Nanobody variants against a bacterial macro domain-containing protein

Target, a bacterial macro domain-containing protein: MTHEISVGEIFVFGSNEAGRHGKGAALHAVKNYGAVRGCGFGLQGQSFAIPTKDKTITTLSIDRIRTYVDRFIDFARSNPDMRFFVTALGTGLAGLSHTDMAPLFAKAPDNCRLPPEWVEILAATERH

Starting nanobody, numbered sequentially along the chain: EVQLLESGGGLVQPGGSLRLSCAASGFTIYWFTMSWVRQAPGKGPEWVSGISGIGDITYYADSVQGRFTISRDNSKNTLYLQMNSLRAEDTAVYYCARNLPLYNPRTGVSFLILSRGQGTLVTVSS

Here is the predicted structure of the unmutated complex.
């Protein structure tokens, strides 16, 4: 799926803990946004990696992904002058659903542009 | 709040050495491309040196290559510039900067300054 970011937005993508960046959004980030092989988490070029799989390419538990997402959210909150384009990470090769992933981003600050599907899920959850 | 605080400037004779420090707070320098920019009296800003976040790749302007060394200590959240073989033309206010690389598929990468400090004066004079 083609990813279109606005000028200056940080491309946030799903990775593995080893930073192989061999397929999907991670390979796209290497080719286009300066992602660094060997680096599974964090800011790299004009991109930010959030692991959804371990070093053997097995999907992480939701609780372990939440730990990485919390660190991303802290980073985003601490850098309000940056803008983040968050892909639907975890819902591709990692095989998780939008309903698995969206709640992890409930506390994302306003400088994070979330997938429309996640915005809908978060809005429905708050109405309850 | 992001803060960058430069220190280590002063008066030095030609051929001498100085080491500049930049103490960062409010962010972790490990993640960011960091740079030194200088501004001589009556002149515009001149990029001096940079160091990438991940990978520690260093870059130097031609005018300082071989004389200056950029480095950082992530445990102290501090960026350094070792300046050797100083010349009168190195006289300037030196600023530490936090950068974001911007990738353009047609023109390559550029470095946006997100923040910088207030600077430290280096004077090279007999």
């Amino acid at each position: 799926m083609t990813h279109e970011i606005s000028v200056g937005e940080i491309f946030v993508f799903g990775s593995n803990e080893a930073g192989r960046h061999g397929k999907g959004a991670a390979l796209h980030a290497v080719k286009n946004y300066g992602a660094v092989r060997g680096c599974g988490f964090g800011l790299q070029g004009q991109s930010f990696a959030i692991p959804t799989k371990d070093k053997t390419i097995t999907t992480l538990s939701i609780d372990r992904i939440r730990t990485y997402v919390d660190r991303f959210i802290d980073f985003a909150r601490s850098n309000p002058d940056m803008r983040f384009f968050v892909t639907a990470l975890g819902t591709g090769l990692a095989g998780l659903s939008h309903t698995d992933m969206a709640p992890l981003f409930a506390k994302a600050p306003d400088n994070c542009r979330l997938p429309p599907e996640w915005v809908e899920i978060l809005a429905a959850t708050e109405r309850h | 709040e992001v803060q960058l605080l430069e220190s280590g400037g002063g008066l030095v004779q030609p051929g001498g050495s100085l080491r500049l420090s930049c103490a960062a707070s409010g962010f972790t320098i490990y993640w960011f491309t960091m740079s030194w920019v200088r501004q001589a009296p009556g002149k515009g800003p001149e990029w001096v040196s940079g160091i990438s976040g991940i990978g520690d790749i260093t870059y130097y302007a031609d005018s300082v290559q071989g004389r200056f060394t950029i480095s950082r200590d992530n445990s102290k959240n501090t960026l350094y510039l070792q300046m050797n073989s100083l010349r009168a033309e190195d006289t300037a206010v030196y600023y530490c900067a936090r950068n974001l690389p911007l990738y353009n598929p047609r023109t390559g990468v550029s470095f946006l300054i997100l923040s910088r400090g207030q600077g430290t004066l280096v004077t090279v004079s007999s």

All structures and binding effects described here came from computational prediction, not from experiment.

1. F32T replaced the binder's Phe32 in CDR1, which rested against target Leu43, Phe75 and Met82. The variant scored far below the starting design, the initial template, and could not be placed reliably on the target. Threonine was probably too short and polar to cover this hydrophobic patch.

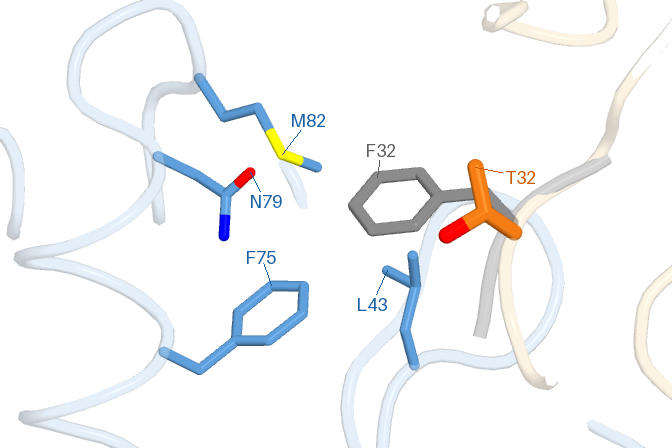
F32T overlaid on the template pose near target Leu43, Phe75 and Met82, with the old side chain gray, the new one orange and target residues blue. Each close-up shows one of several predicted models, with close polar atoms joined by dashes; the text follows the consensus of the predictions, so the two can differ.

2. G26S, R98N and L102Y were made together. In CDR3, Arg98 formed a hydrogen bond to target Asn79 and a salt bridge with Asp81, while Leu102 grazed target Gly8 and Gln46. Gly26 in CDR1 just reached target Ser78. The variant underperformed heavily in silico, with no dependable pose. Losing the arginine's polar contacts was a plausible cause, though that edit was not isolated.

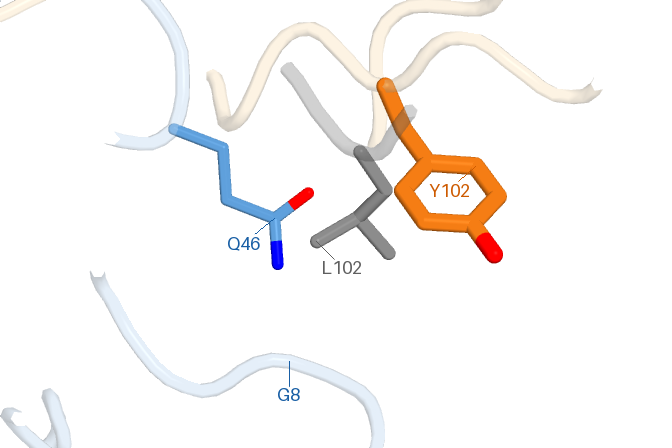
L102Y overlaid on the template pose beside target Gly8 and Gln46.

3. W31V changed the CDR1 tryptophan that lay across target Phe41, Gly42, Leu43 and Phe75. The edit was predicted to be deleterious. The binder adopted a different pose, with Val31 against target Phe48 and Phe75, suggesting that the broad indole ring had helped set the original orientation.

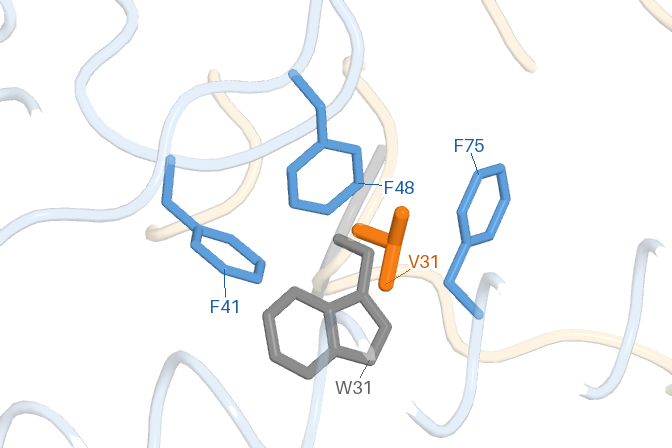
W31V near target Phe41, Phe48 and Phe75, with the old binder overlaid on the new pose.

4. L102F, Y103P and L114N all fell in CDR3. Leu102 had only glancing contacts, Leu114 leaned on target Met82, and Tyr103 met target Tyr33, Gly34 and Gln46, making a backbone hydrogen bond to the last. This combination scored far below the template, and its placement was uncertain. Proline, which restricts the backbone and lacks an amide hydrogen, may have disrupted that bond, but the other edits could also have contributed.

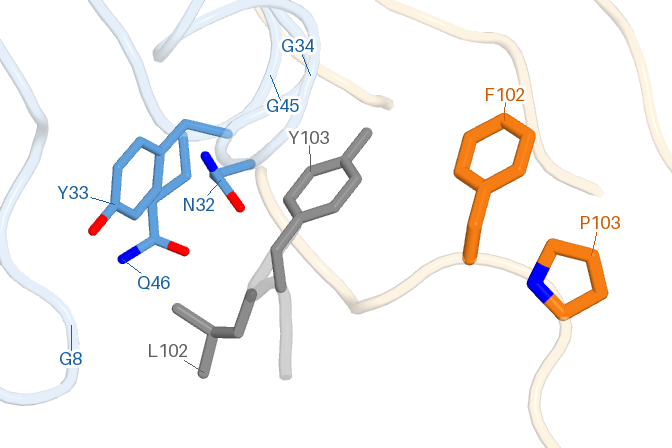
Y103P and L102F overlaid on the template pose near target Gly8, Tyr33, Gly34 and Gln46.

5. Y103R altered only the binder tyrosine lying against target Tyr33, Gly34 and Gln46. The edit was predicted to be strongly deleterious, and no reliable complex emerged. A flexible, charged side chain was apparently a poor substitute for an aromatic ring here, despite its size.

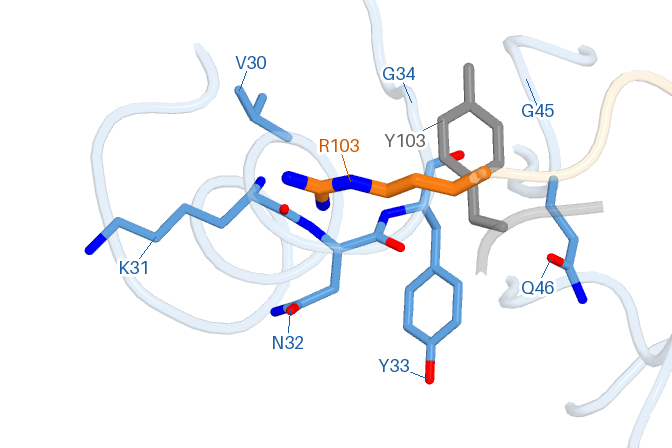
Y103R overlaid on the template pose near target Tyr33, Gly34 and Gln46.

6. F27S, L100Y and Y103Q spanned CDR1 and CDR3. Binder Phe27 brushed target Asn79, Leu100 sat against target Ile10, and Tyr103 occupied its site by target Tyr33 and Gln46. In silico the variant underperformed by a wide margin, leaving its pose unresolved. Loss of the ring at 103 was again a candidate cause, inseparable from the other two edits.

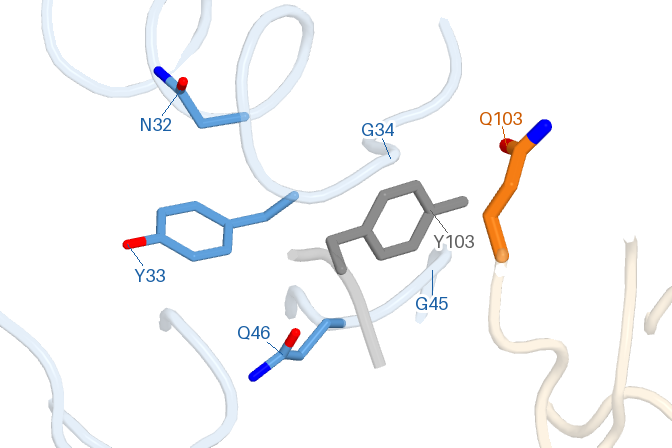
Y103Q overlaid on the template pose beside target Tyr33, Gly34 and Gln46.

7. Y103T put a small, branched residue where the binder's tyrosine met target Tyr33, Gly34 and Gln46. It scored far below the template and gave no trustworthy pose. Threonine retains a hydroxyl and a normal backbone amide, so these features seemed insufficient without the ring's packing surface.

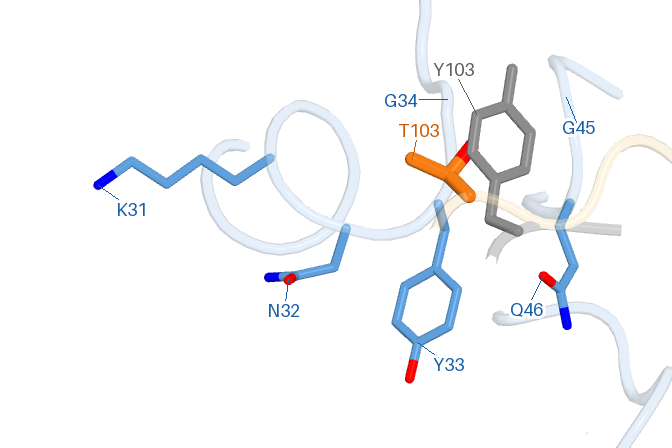
Y103T with target Asn32, Tyr33, Gly34, Gly45 and Gln46.

8. F27W enlarged a CDR1 residue that only skimmed target Asn79. The predicted effect was strongly deleterious, and the binder could not be positioned with confidence. So slight a contact did not explain the result, although the larger ring may have disturbed the loop's own shape.

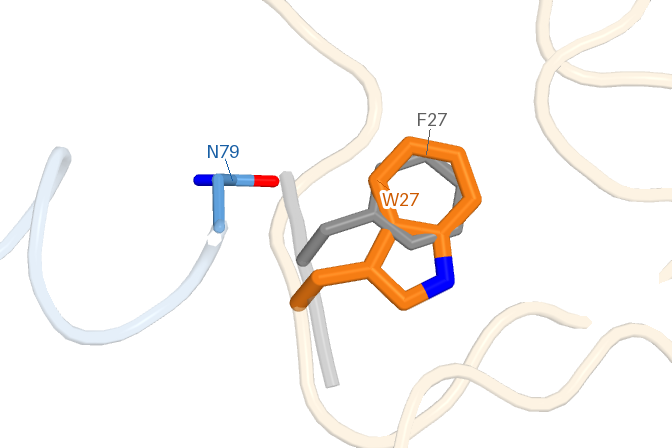
F27W overlaid on the template pose next to target Asn79.

9. G55V added a side chain at a CDR2 position with no consistent target contact. The variant outperformed the starting design in silico and became the template. Val55 lightly touched target Val36, binder Ile54 traded target Cys39 for Gln44, and binder Trp31 lost its contact with target Phe75. The gain may have reflected a small repositioning of the loops more than the valine's own contact.

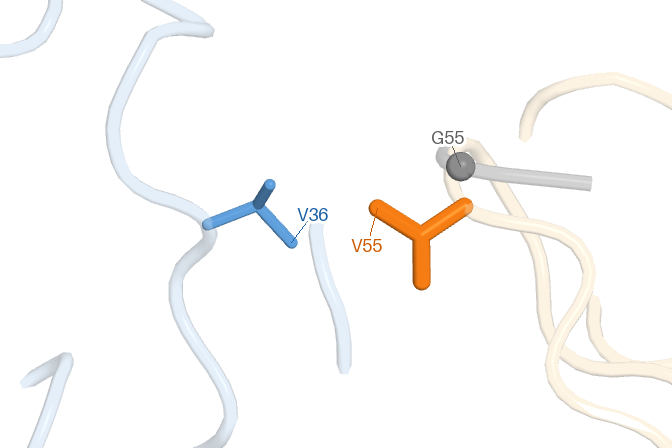
G55V beside target Val36.

10. F32M, N99S and Y103F were combined. Binder Phe32 covered target Leu43, Phe75 and Met82, Asn99 in CDR3 had no lasting contact, and Tyr103 now touched target Asn32, Tyr33, Gly34, Gly45 and Gln46. The variant scored above the template, and all three edits were carried forward. Met32 kept only target Met82, Ser99 remained unengaged, and Phe103 retained the backbone hydrogen bond and all packing except with target Gly45. Binder Ile54 and Val55 settled against target Cys39 and Val36, respectively, while Trp31 left target Phe41 and Gly42. The tyrosine hydroxyl appeared dispensable, but no single edit could be credited.

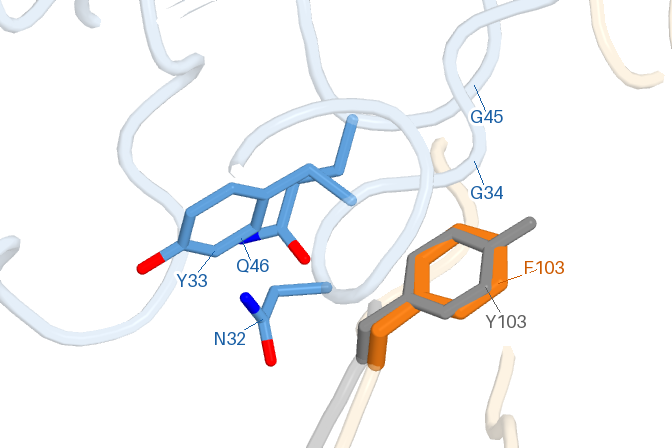
Y103F among target Asn32, Tyr33, Gly34, Gly45 and Gln46.

11. L102G, S110N and L112Y changed three CDR3 residues, of which only Leu102 regularly reached the target, grazing Gly8 and Gln46. Together they were predicted to be deleterious. Gly102 still brushed target Gln46, and the other two formed no stable contact. These small differences explained little, though glycine may have loosened the loop next to binder Phe103.

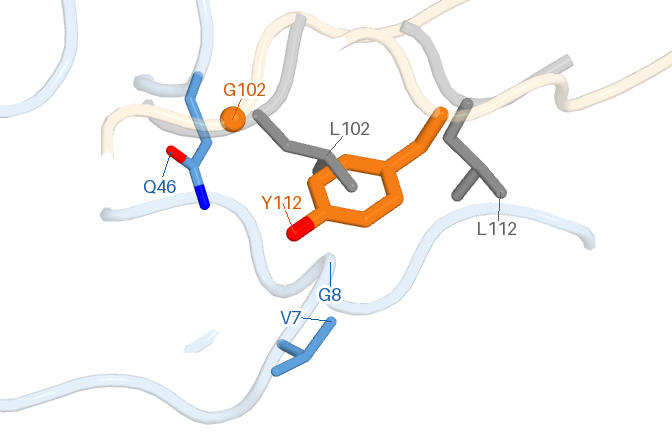
L102G and L112Y with target Val7, Gly8 and Gln46.

12. I54P replaced the CDR2 isoleucine resting on target Val36, Cys39 and Gln44. The edit was predicted to be beneficial and joined the template. Pro54 kept the Cys39 and Gln44 contacts, and binder Trp31 regained target Phe41, Gly42 and Phe75. The compact, rigid proline probably shaped CDR2 in a way that let the tryptophan seat fully.

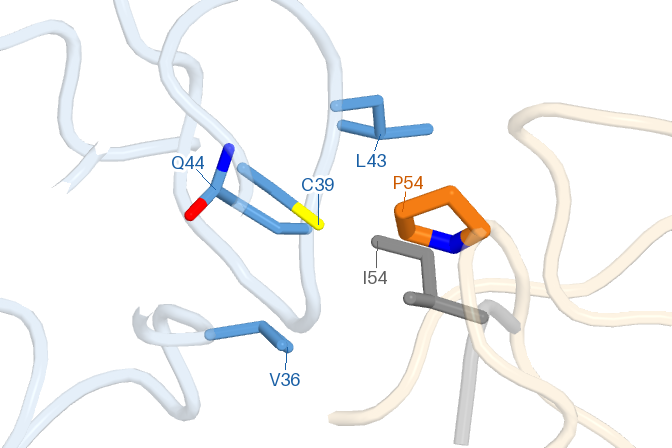
I54P near target Val36, Cys39, Leu43 and Gln44.

13. W31G removed the binder side chain spanning target Phe41, Gly42, Leu43 and Phe75. This variant scored below the template. Gly31 scarcely reached target Leu43, and a new contact between binder Pro54 and target Val36 evidently did not compensate. As with valine, the likely cost was the loss of a broad hydrophobic surface.

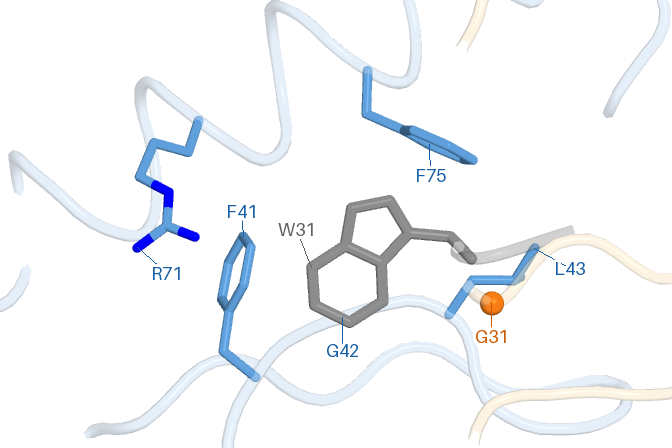
W31G with target Phe41, Gly42, Leu43 and Phe75.

14. L114M exchanged the CDR3 leucine that leaned on target Met82. It was predicted to be roughly neutral, and the template kept leucine. Met114 touched target Asp81 as well as Met82, suggesting that either hydrophobic side chain sufficed and the extra contact added little.

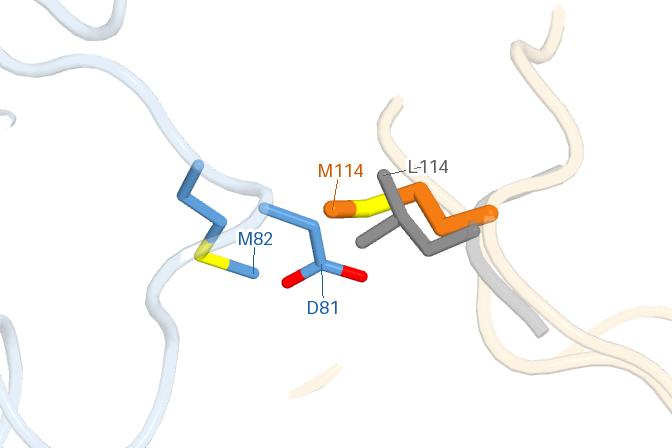
L114M beside target Asp81 and Met82.

15. P54I, D56G and F103Y paired two reversions with a new CDR2 edit. Binder Pro54 touched target Cys39 and Gln44, Asp56 had no consistent partner, and Phe103 met target Tyr33, Gly34, Gly45 and Gln46. The variant underperformed the template in silico. Ile54 added target Val36, Tyr103 added target Asn32, and Gly56 stayed unengaged, but Trp31 lost target Phe41, Gly42 and Phe75. This mirrored variant 12 and pointed to the loss of proline, without excluding the other edits.

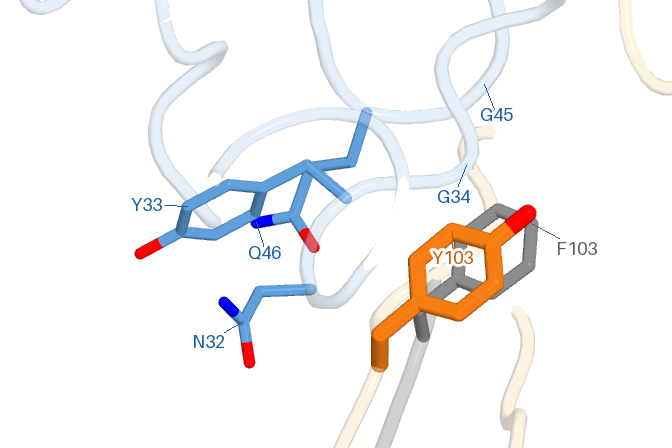
F103Y among target Asn32, Tyr33, Gly34, Gly45 and Gln46.

16. L102D introduced a negative charge where the CDR3 leucine grazed target Gly8 and Gln46. It scored below the template and was not kept. Asp102 made only faint contacts with target Val7, Gly8 and Gln46, which left the cause unclear. Partly shielding a carboxylate without a charged partner may have been unfavorable.

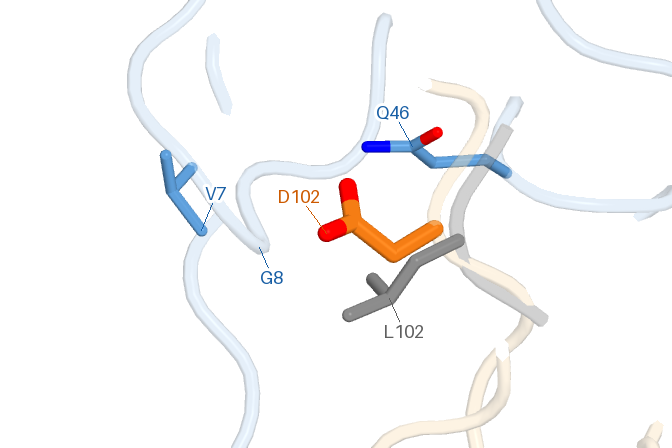
L102D near target Val7, Gly8 and Gln46.

The best design was variant 12, which carried F32M, I54P, G55V, N99S and Y103F. It scored far above the starting nanobody, and its interface was predicted with confidence.

Final sequence: EVQLLESGGGLVQPGGSLRLSCAASGFTIYWMTMSWVRQAPGKGPEWVSGISGPVDITYYADSVQGRFTISRDNSKNTLYLQMNSLRAEDTAVYYCARSLPLFNPRTGVSFLILSRGQGTLVTVSS

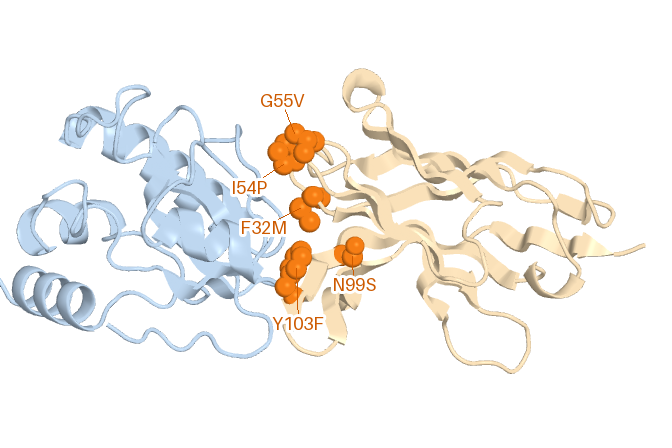
The whole final complex, with the target pale blue, the binder pale orange and side chains that differ from the start as orange spheres.

Against this target, the predictions favored two aromatic anchors on the binder. One was Trp31, spread over target Phe41, Gly42, Leu43 and Phe75. The other was phenylalanine or tyrosine at 103, lying against target Tyr33 and Gly34 with a backbone hydrogen bond to Gln46. In CDR2 they favored proline at 54, beside target Cys39 and Gln44, and valine at 55, beside target Val36.

The better-scoring designs also had sizeable hydrophobic residues facing target Met82: methionine or phenylalanine at 32, and leucine or methionine at 114. They retained Arg98 against target Asn79 and Asp81, Leu100 against target Ile10, and Pro101 against target Gly45, although none of these was tested alone. The predictions disfavored small residues at binder position 31, threonine at 32, tryptophan at 27, aspartate at 102 and every non-aromatic replacement tried at 103.